# Minibinder substitutions against a Pseudomonas syringae GNAT acetyltransferase

A tryptophan on an accessible β-strand is the landmark of this site on a GNAT family acetyltransferase from the Pseudomonas syringae group. Nothing here comes from an experiment: structures and binding outcomes alike are computed.

Target sequence: MLYRFQGRRQHVADFWMGVADGHHRQDIGDELLKELSATACRWMNVKRLELTVFVDNEPAIALYKKNGFFIEGTHRKFAYRDGEYIDAFSMAAVY

Starting binder sequence: SRYKLAEELRSEIGDKVYEIERENGAEAAVAYARSDDRILVIVLSAKKGKRIRVASKLLETDSEDEEEVLELVAEYAEEALRRLNQ

Here is the predicted structure of the unmutated complex.
């Protein structure tokens, strides 16, 4: 398929970070993200990390912005949660 | 929904991390990034007053089943956390 660009997106990684709920040190999340981005660049030649985050996750969004992520778009009514639809941001860091 | 199931599995990884933290008196975190068939997993462990310790691994899989991928990540994360806390 001409429009499936497998191999042309090897510089892109989809990212997830898991820290147990609500009581972790802020410096742990920051250090984890710094280590992941550095290692992804070195070991995988990543030039772009992508993520999706609910718009009301202010601590995560702040952490991502601190680490060079920018909001690139909004997925409207991205998920259903607690009887309501919630939007999500598409964010990326480019190296 | 597919998204809800994946979120639940990611929450389960977080729960395992939390249990290991309690058992070892350490804070821990896990991240992963996937590009094509490559998955980079990073695991951190930090005890109060101690230097943060890091373990990392590059996994390979052609699986497109998100549940299978998360199980691979969780398996490594659990092994790495136990080793880092020895």
């Amino acid at each position: 398929m001409l429009y499936r660009f497998q191999g042309r997106r090897q510089h892109v990684a989809d990212f997830w970070m898991g820290v147990a709920d609500g009581h972790h040190r802020q410096d742990i999340g920051d250090e984890l993200l710094k280590e992941l981005s550095a290692t992804a660049c070195r070991w995988m030649n990543v030039k772009r990390l992508e993520l999706t985050v609910f718009v009301d996750n202010e601590p995560a969004i702040a952490l991502y912005k601190k680490n060079g992520f920018f909001i690139e778009g909004t997925h409207r009514k991205f998920a259903y949660r607690d009887g309501e639809y919630i939007d999500a941001f598409s964010m990326a860091a480019v190296y | 929904s597919r998204y809800k199931l994946a979120e639940e599995l990611r929450s389960e990884i977080g729960d395992k991390v939390y249990e290991i933290e309690r058992e070892n008196g350490a804070e821990a975190a896990v991240a992963y990034a996937r590009s094509d068939d490559r998955i980079l997993v990073i695991v951190l462990s930090a005890k109060k007053g101690k230097r943060i310790r890091v373990a990392s691994k590059l996994l390979e899989t052609d699986s497109e089943d998100e549940e299978e991928v998360l199980e691979l990540v969780a398996e490594y994360a659990e092994e790495a956390l136990r080793r880092l806390n020895q």

The first strand of the 86-residue binder pairs with the target backbone at Asp14, Trp16 and Gly18, and its first helix also meets target Trp16. Its second and third strands cover the helical stretch from target Ile28 to Met44. All substitutions are in the binder, and each set is made on the best design so far.

## p.Ala31Gly and p.Val54Ile

With p.Ala31Gly and p.Val54Ile, the binder is predicted to bind the target more avidly. Binder Ala31 rests against target Met17 and Leu32, whereas glycine only grazes them, and binder Ala29 now reaches that leucine. Binder Ile54 keeps valine's contact with target Glu35. Losing the methyl group may let the strand settle closer, though neither substitution is tested alone. Both carry forward.

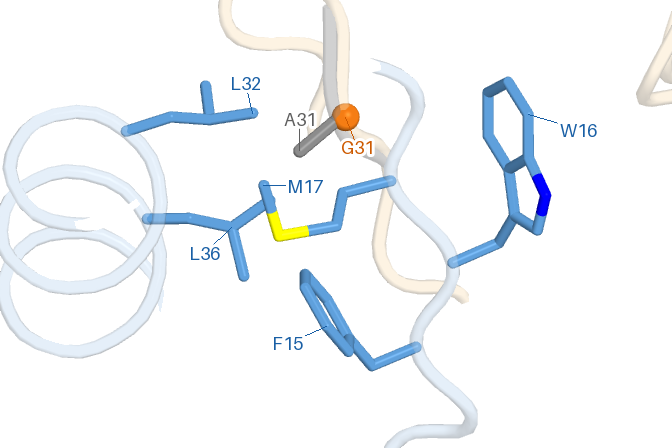
Binder p.Ala31Gly near target Trp16, Met17, Leu32 and Leu36, with the old side chain gray, the new one orange and target residues blue. Here and below, any dashes link polar atoms that lie close in one sampled model; the text counts only contacts that most of the models share.

## p.Tyr18Phe and p.Ser56Arg

Judged against the best design so far, p.Tyr18Phe and p.Ser56Arg confer improved predicted binding. Either ring at binder position 18 lies against target Ala20. Binder Ser56 hardly reaches target Trp43, while arginine lies against it and forms a salt bridge with target Glu35. These gains plausibly outweigh repulsion from nearby target Arg42. Both substitutions carry forward.

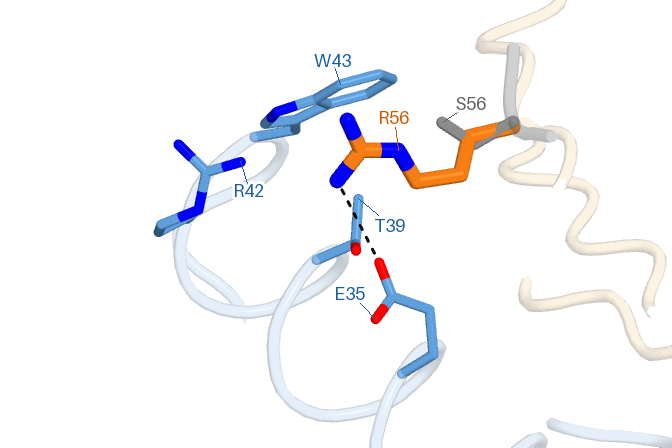
Binder p.Ser56Arg among target Glu35, Thr39, Arg42 and Trp43.

## p.Ile13Ala, p.Ala29Ile, p.Leu40Phe and p.Ala46Tyr

The model suggests that these four substitutions leave affinity far lower than before. The binder can no longer be placed reliably, so its new contacts are unknown. Beforehand, binder Ile13 touches target Trp16, while binder Ala29, Leu40 and Ala46 face the target's helical stretch. Shrinking the first and enlarging the others may combine lost packing with crowding. None is kept.

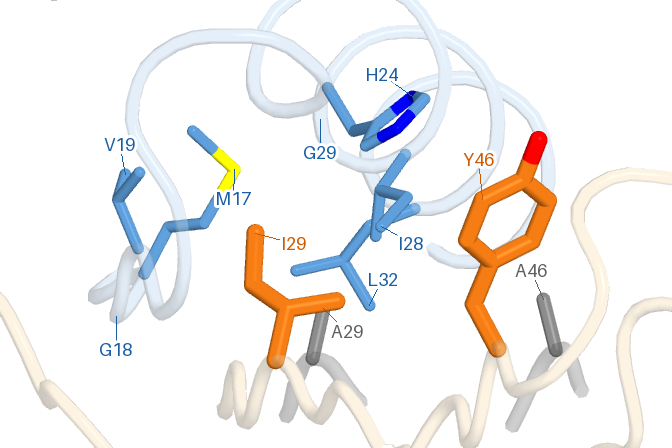
Binder p.Ala29Ile and p.Ala46Tyr near target Val19, Ile28 and Leu32.

## p.Tyr3Val, p.Ala29Leu, p.Gly31Phe and p.Tyr32Val

With these four substitutions, the binder is expected to bind far less avidly, and its position becomes uncertain. The valines replace rings that meet target Phe78 and Trp16. Binder positions 29 and 31 gain bulk where small residues face target Leu32, which could obstruct strand pairing. The set is dropped.

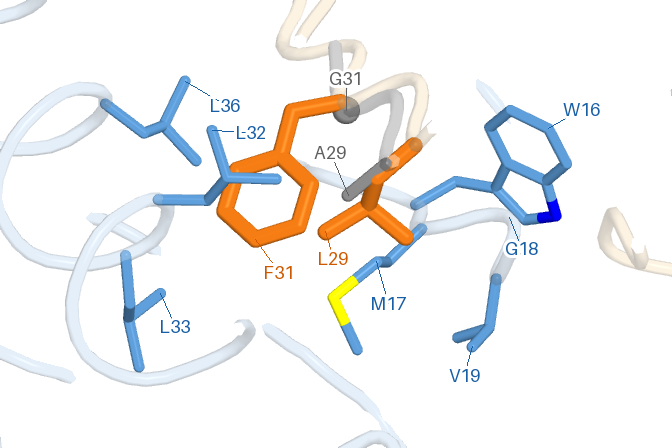
Binder p.Ala29Leu and p.Gly31Phe near target Met17, Val19, Leu32 and Leu36.

## p.Ile13Leu and p.Leu58Ile

Against the best design so far, p.Ile13Leu and p.Leu58Ile confer diminished predicted binding. Binder residue 13 still meets target Trp16, and binder residue 58 still meets target Trp43 and Met44. However, binder Leu40 loses target Trp43, and binder Arg38 loses its hydrogen bond to target Gln10. Branching closer to the backbone at position 58 may disturb neighbouring packing. Neither is kept.

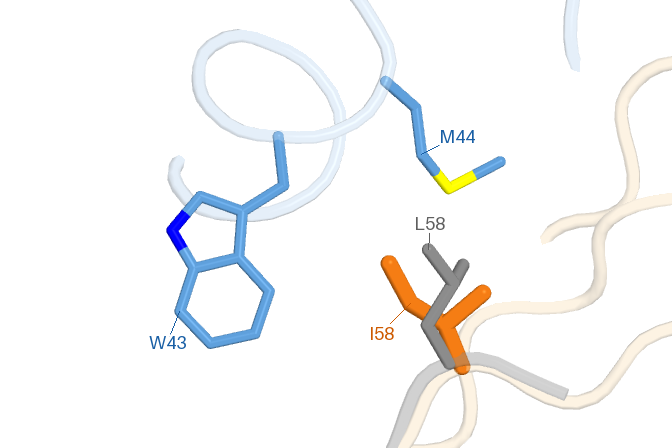
Binder p.Leu58Ile beside target Trp43 and Met44.

## p.Ala28Ile, p.Arg34Glu, p.Arg38Phe and p.Ile42Met

The model suggests that this set leaves affinity lower than before. Binder Phe38 touches target Met44 and Val46 but cannot reproduce arginine's hydrogen bonds to the target backbone at Gln10 and Met44. Binder Ser35 loses its hydrogen bonds too, and binder Met42 lacks isoleucine's contact with target Thr39. Binder positions 28 and 34 keep their contacts. The added nonpolar contact seems a poor trade for polar anchoring, and the set is dropped.

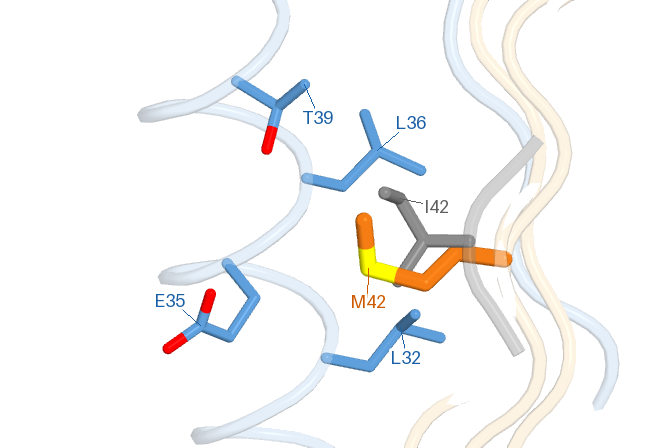
Binder p.Ile42Met beside target Leu32, Glu35, Leu36 and Thr39.

## p.Tyr32Trp and p.Ser35Asp

With p.Tyr32Trp and p.Ser35Asp, the binder is predicted to bind much less avidly. Binder Trp32 preserves both packing and backbone pairing with target Trp16. Binder Asp35 stays against target Gln10 and Val12 but loses serine's hydrogen bonds to their backbone, and binder Arg38 also releases target Gln10. A likely cause is that a carboxylate cannot donate hydrogen bonds as a hydroxyl does. Neither is kept.

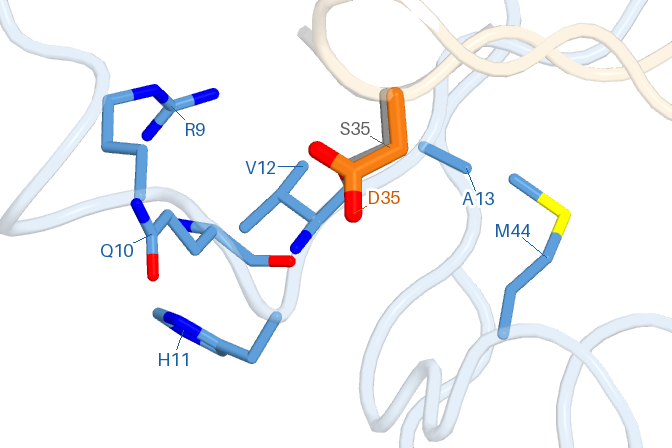
Binder p.Ser35Asp beside target Gln10, Val12 and Ala13.

## p.Tyr3Glu, p.Arg10Gln, p.Ile42Val and p.Ile54Arg

Compared with the best design so far, these substitutions confer essentially no change in predicted binding. Binder Glu3 and Gln10 still touch target Phe78 and Trp16, respectively. Binder Arg54 adds a salt bridge to target Glu35, and contact with target Thr39 passes from binder position 42 to Arg56. The new bridge may add little because binder Arg56 already pairs with that glutamate, or gains and losses may cancel. None carries forward.

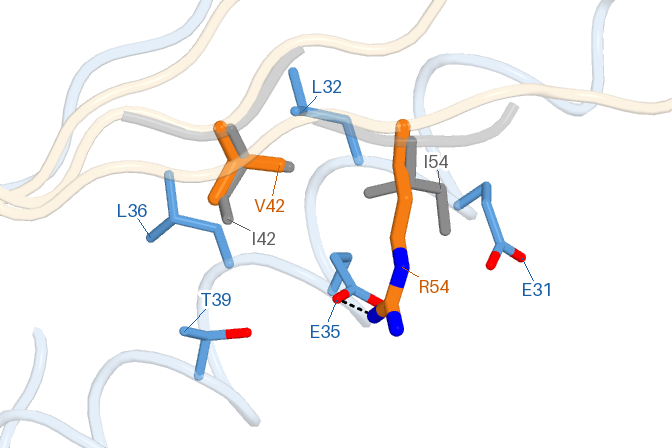
Binder p.Ile42Val and p.Ile54Arg near target Leu32, Glu35 and Thr39.

## p.Arg10Tyr, p.Gly31Ile, p.Tyr32Met and p.Leu58Val

The model suggests that this combination leaves affinity far lower. Binder Tyr10 and Met32 maintain contact with target Trp16, and binder Ile31 presses against target Phe15, Met17, Leu32 and Leu36. Yet binder Val58 no longer reaches target Met44, binder Ala29 loses target Ile28, and binder Arg38 loses its bond to target Gln10. Filling the space beside glycine may wedge the partners out of alignment. The set is dropped.

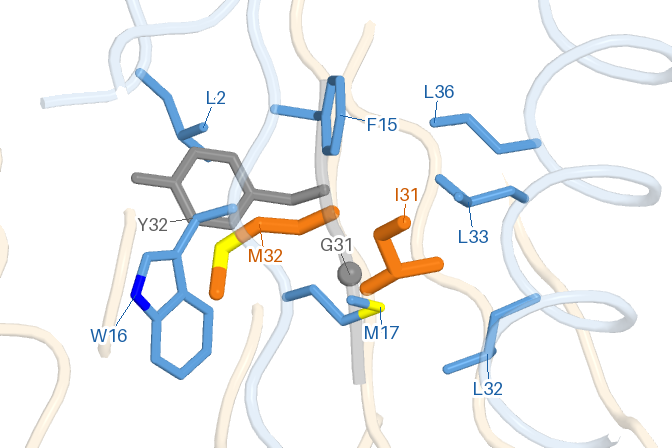
Binder p.Gly31Ile and p.Tyr32Met among target Phe15, Trp16, Met17 and Leu32.

## p.Arg38Val and p.Leu44Tyr

With p.Arg38Val and p.Leu44Tyr, the binder is expected to bind far less avidly. Binder Val38 still touches target Met44 but forfeits arginine's hydrogen bonds. Binder Tyr44 keeps leucine's contacts, reaches target Glu35 and bonds to the backbone of target Glu31, while binder Ile42 and Ile52 lose target Leu32 and Glu31, respectively. Both lost anchoring and displacement by the ring could contribute. Neither is kept.

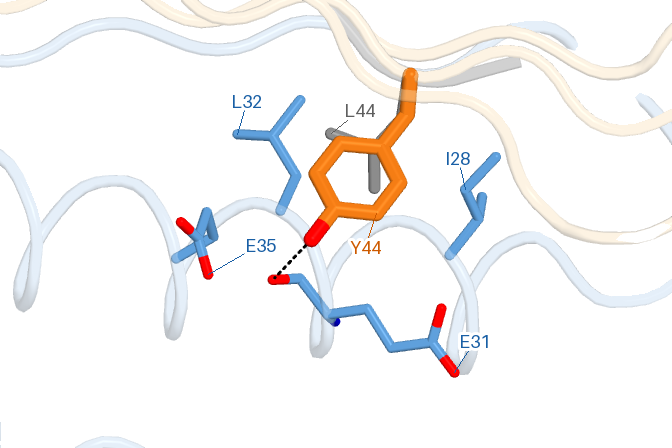
Binder p.Leu44Tyr beside target Ile28, Glu31, Leu32 and Glu35.

## p.Leu40Arg and p.Asp62Glu

Judged against the best design so far, p.Leu40Arg and p.Asp62Glu confer greatly diminished predicted binding. Binder Leu40 nestles among target Thr39, Ala40, Trp43 and Met44, whereas arginine finds no lasting partner, and binder Arg38 loses its hydrogen bonds. Binder position 62 has no stable target contact in either form, so a charge on this largely hydrophobic patch is the likelier cause. Both are dropped.

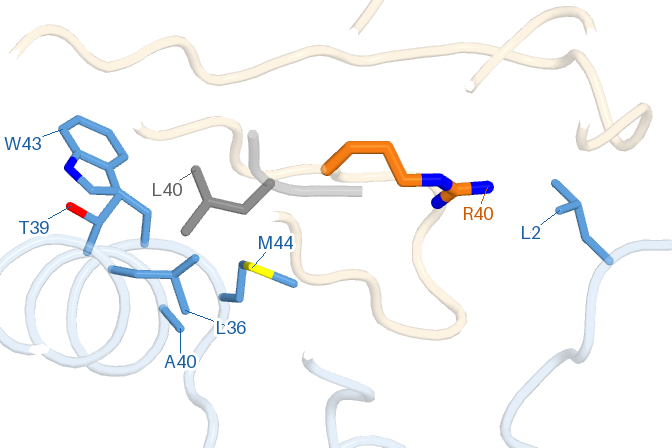
Binder p.Leu40Arg near target Thr39, Ala40, Trp43 and Met44.

## p.Ala29Gly, p.Tyr32Leu, p.Arg38Met and p.Ala46Glu

The model suggests that these substitutions leave affinity lower than before. Binder Gly29 only skims target Val19, Ile28 and Leu32, where alanine sits snugly. Binder Met38 touches target Met44 without arginine's hydrogen bonds. Binder Leu32 still pairs with target Trp16 and binder Glu46 remains peripheral, so the losses at positions 29 and 38 offer the readiest explanation. None is kept.

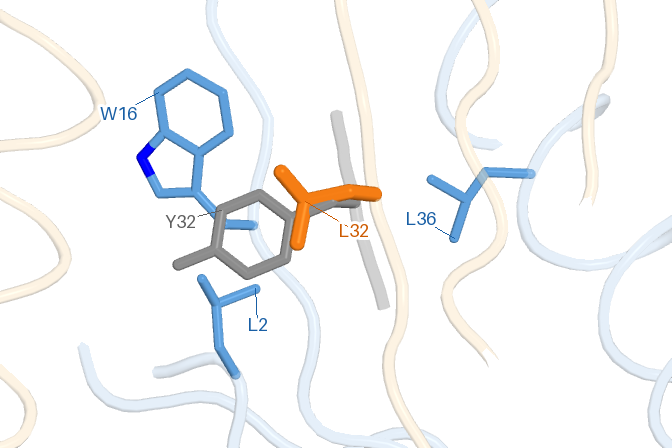
Binder p.Tyr32Leu near target Leu2, Trp16 and Leu36.

## p.Tyr3Glu and p.Ile13Leu

With p.Tyr3Glu and p.Ile13Leu, the binder is predicted to bind about as before. Contact between binder position 3 and target Phe78 becomes faint, while binder Leu13 retains target Trp16 and binder Phe18 gains target Gly18. Leucine's apparent tolerance here points to p.Leu58Ile as the liability in their earlier pairing. Neither substitution carries forward.

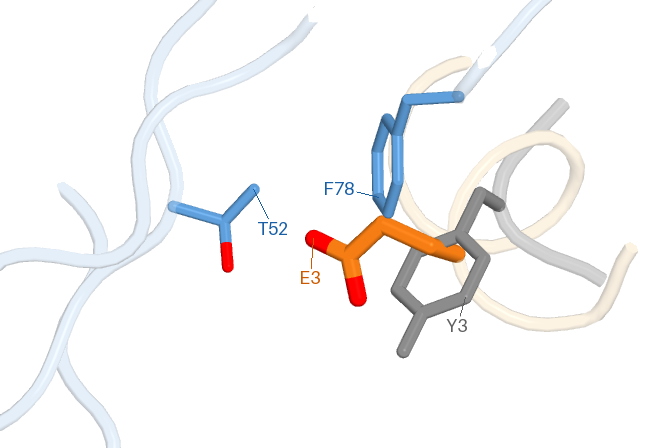
Binder p.Tyr3Glu near target Thr52 and Phe78.

## p.Ala29Ser and p.Ile42Leu

Relative to the best design so far, p.Ala29Ser and p.Ile42Leu confer no appreciable change in predicted binding. Binder Ser29 keeps target Ile28 and Leu32 but loses Val19. Binder Leu42 keeps target Leu32, Glu35 and Leu36 but loses Thr39. Roughly conserving size appears sufficient at these positions. The best design so far stands.

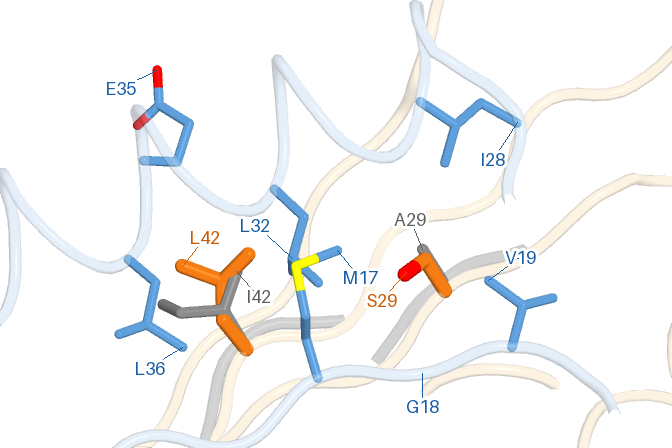
Binder p.Ile42Leu and p.Ala29Ser among target Val19, Ile28, Leu32, Glu35 and Leu36.

## p.Ala33Gln and p.Asp36Asn

The model suggests that p.Ala33Gln and p.Asp36Asn leave affinity far lower, with no dependable arrangement of the complex. Binder Ala33 is ringed by light contacts with target Ala13, Asp14, Phe15, Leu36, Met44 and Leu49, whereas binder Asp36 merely brushes target Gln10. Glutamine is probably too long and polar for that mostly hydrophobic enclosure. Both are dropped.

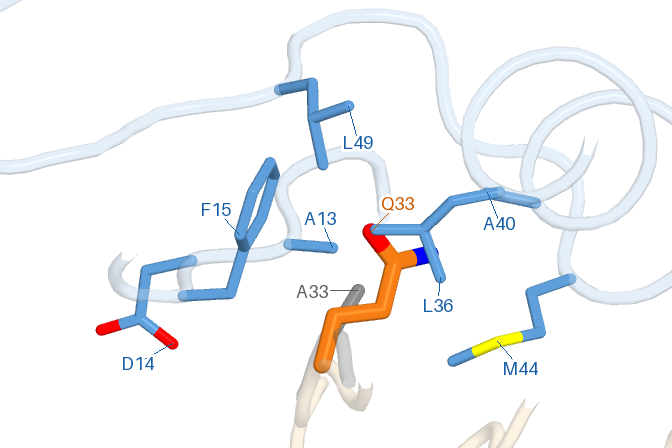
Binder p.Ala33Gln among target Phe15, Leu36, Met44 and Leu49.

## p.Gly14Ala, p.Val17Ile, p.Ile42Val and p.Ala46Val

With these four substitutions, the binder is predicted to bind more avidly. Binder Ala14 now brushes target Trp16, binder Ile17 stays off the interface, and binder Val46 only grazes target Ile28. Binder Val42 gives up target Thr39, which forms a hydrogen bond with binder Arg56. Binder Tyr3 gains target Thr52 and Phe54, as binder Glu7 loses the latter. These shifts do not clearly explain the gain, although replacing glycine with alanine may steady the binder's helix. All four carry forward.

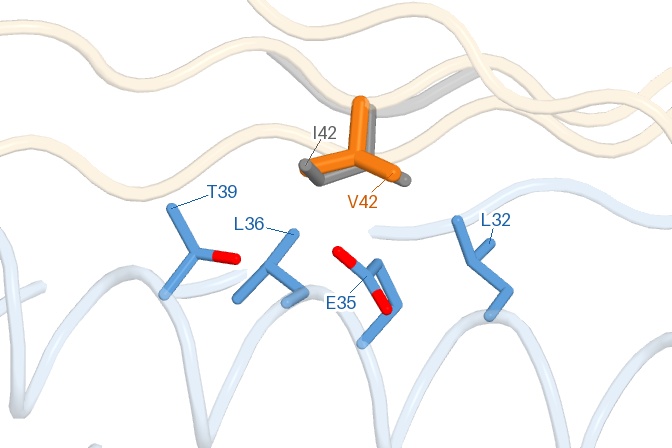
Binder p.Ile42Val beside target Leu32, Glu35, Leu36 and Thr39.

## p.Lys4Gln, p.Ala33Glu, p.Arg34Glu and p.Leu40Lys

Judged against the best design so far, this set confers greatly diminished predicted binding, and no trustworthy placement emerges. Beforehand, binder Lys4 scarcely meets target Tyr80, and binder Arg34 pairs with target Asp14 through its backbone. The likelier culprits are the new charges at binder positions 33 and 40, which face hydrophobic surfaces around target Phe15 and Trp43. None is kept.

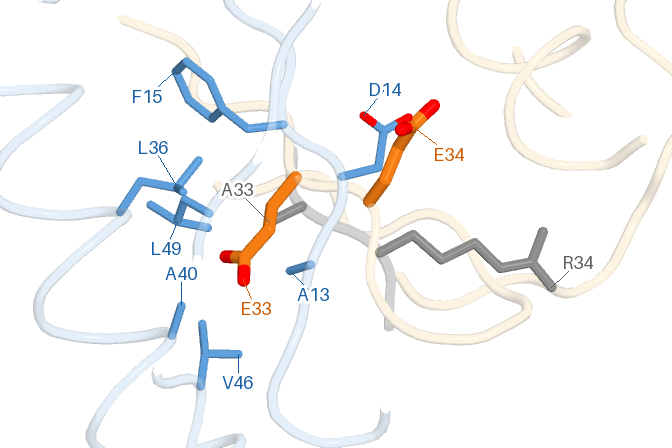
Binder p.Ala33Glu and p.Arg34Glu, laid onto the earlier design's pose, near target Asp14, Phe15, Leu36 and Leu49.

## The resulting binder

The best design overall carries p.Gly14Ala, p.Val17Ile, p.Tyr18Phe, p.Ala31Gly, p.Ile42Val, p.Ala46Val, p.Val54Ile and p.Ser56Arg. Its predicted binding is far better than the starting design's, and its interface is modelled with confidence.

Final binder sequence: SRYKLAEELRSEIADKIFEIERENGAEAAVGYARSDDRILVVVLSVKKGKRIRIARKLLETDSEDEEEVLELVAEYAEEALRRLNQ

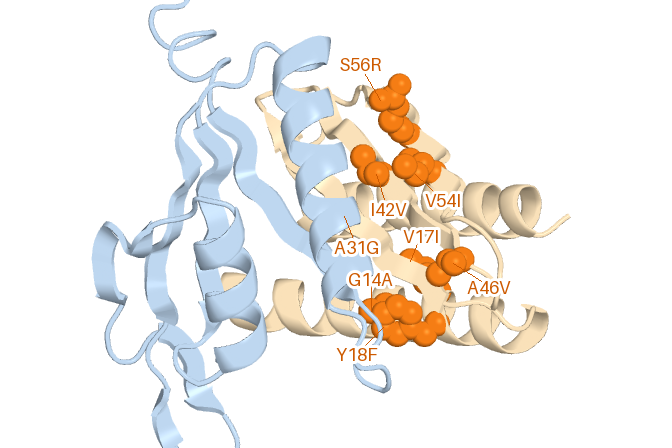
The whole final complex, with the target pale blue, the binder pale orange and side chains that differ from the start as orange spheres.

## What this target wants from a binder

The predictions favor a strand whose backbone pairs through binder positions 30, 32 and 34 with target Gly18, Trp16 and Asp14. Alternating with these, they favor small binder residues: alanine or serine at 29, glycine at 31 and alanine at 33. Beyond the pairing, they favor the hydrogen-bond donors Ser35 and Arg38 on the binder, which between them hold the target backbone at Gln10, Val12 and Met44.

Along the target's helical stretch, the favored binder surface is aliphatic: leucines at 40 and 58 against target Trp43 and Met44, with leucine at 44 and valine, isoleucine or leucine at 42 against target Leu32. Binder Arg56 complements it by reaching target Glu35, Thr39 and Trp43. Binder positions 3 and 54 appear more permissive.

The predictions disfavor bulk at binder positions 29, 31 and 33, charge at 33 or 40, β-branched residues at 58, and loss of the donors at 35 or 38. Because every design changes several residues together, each of these preferences is an inference.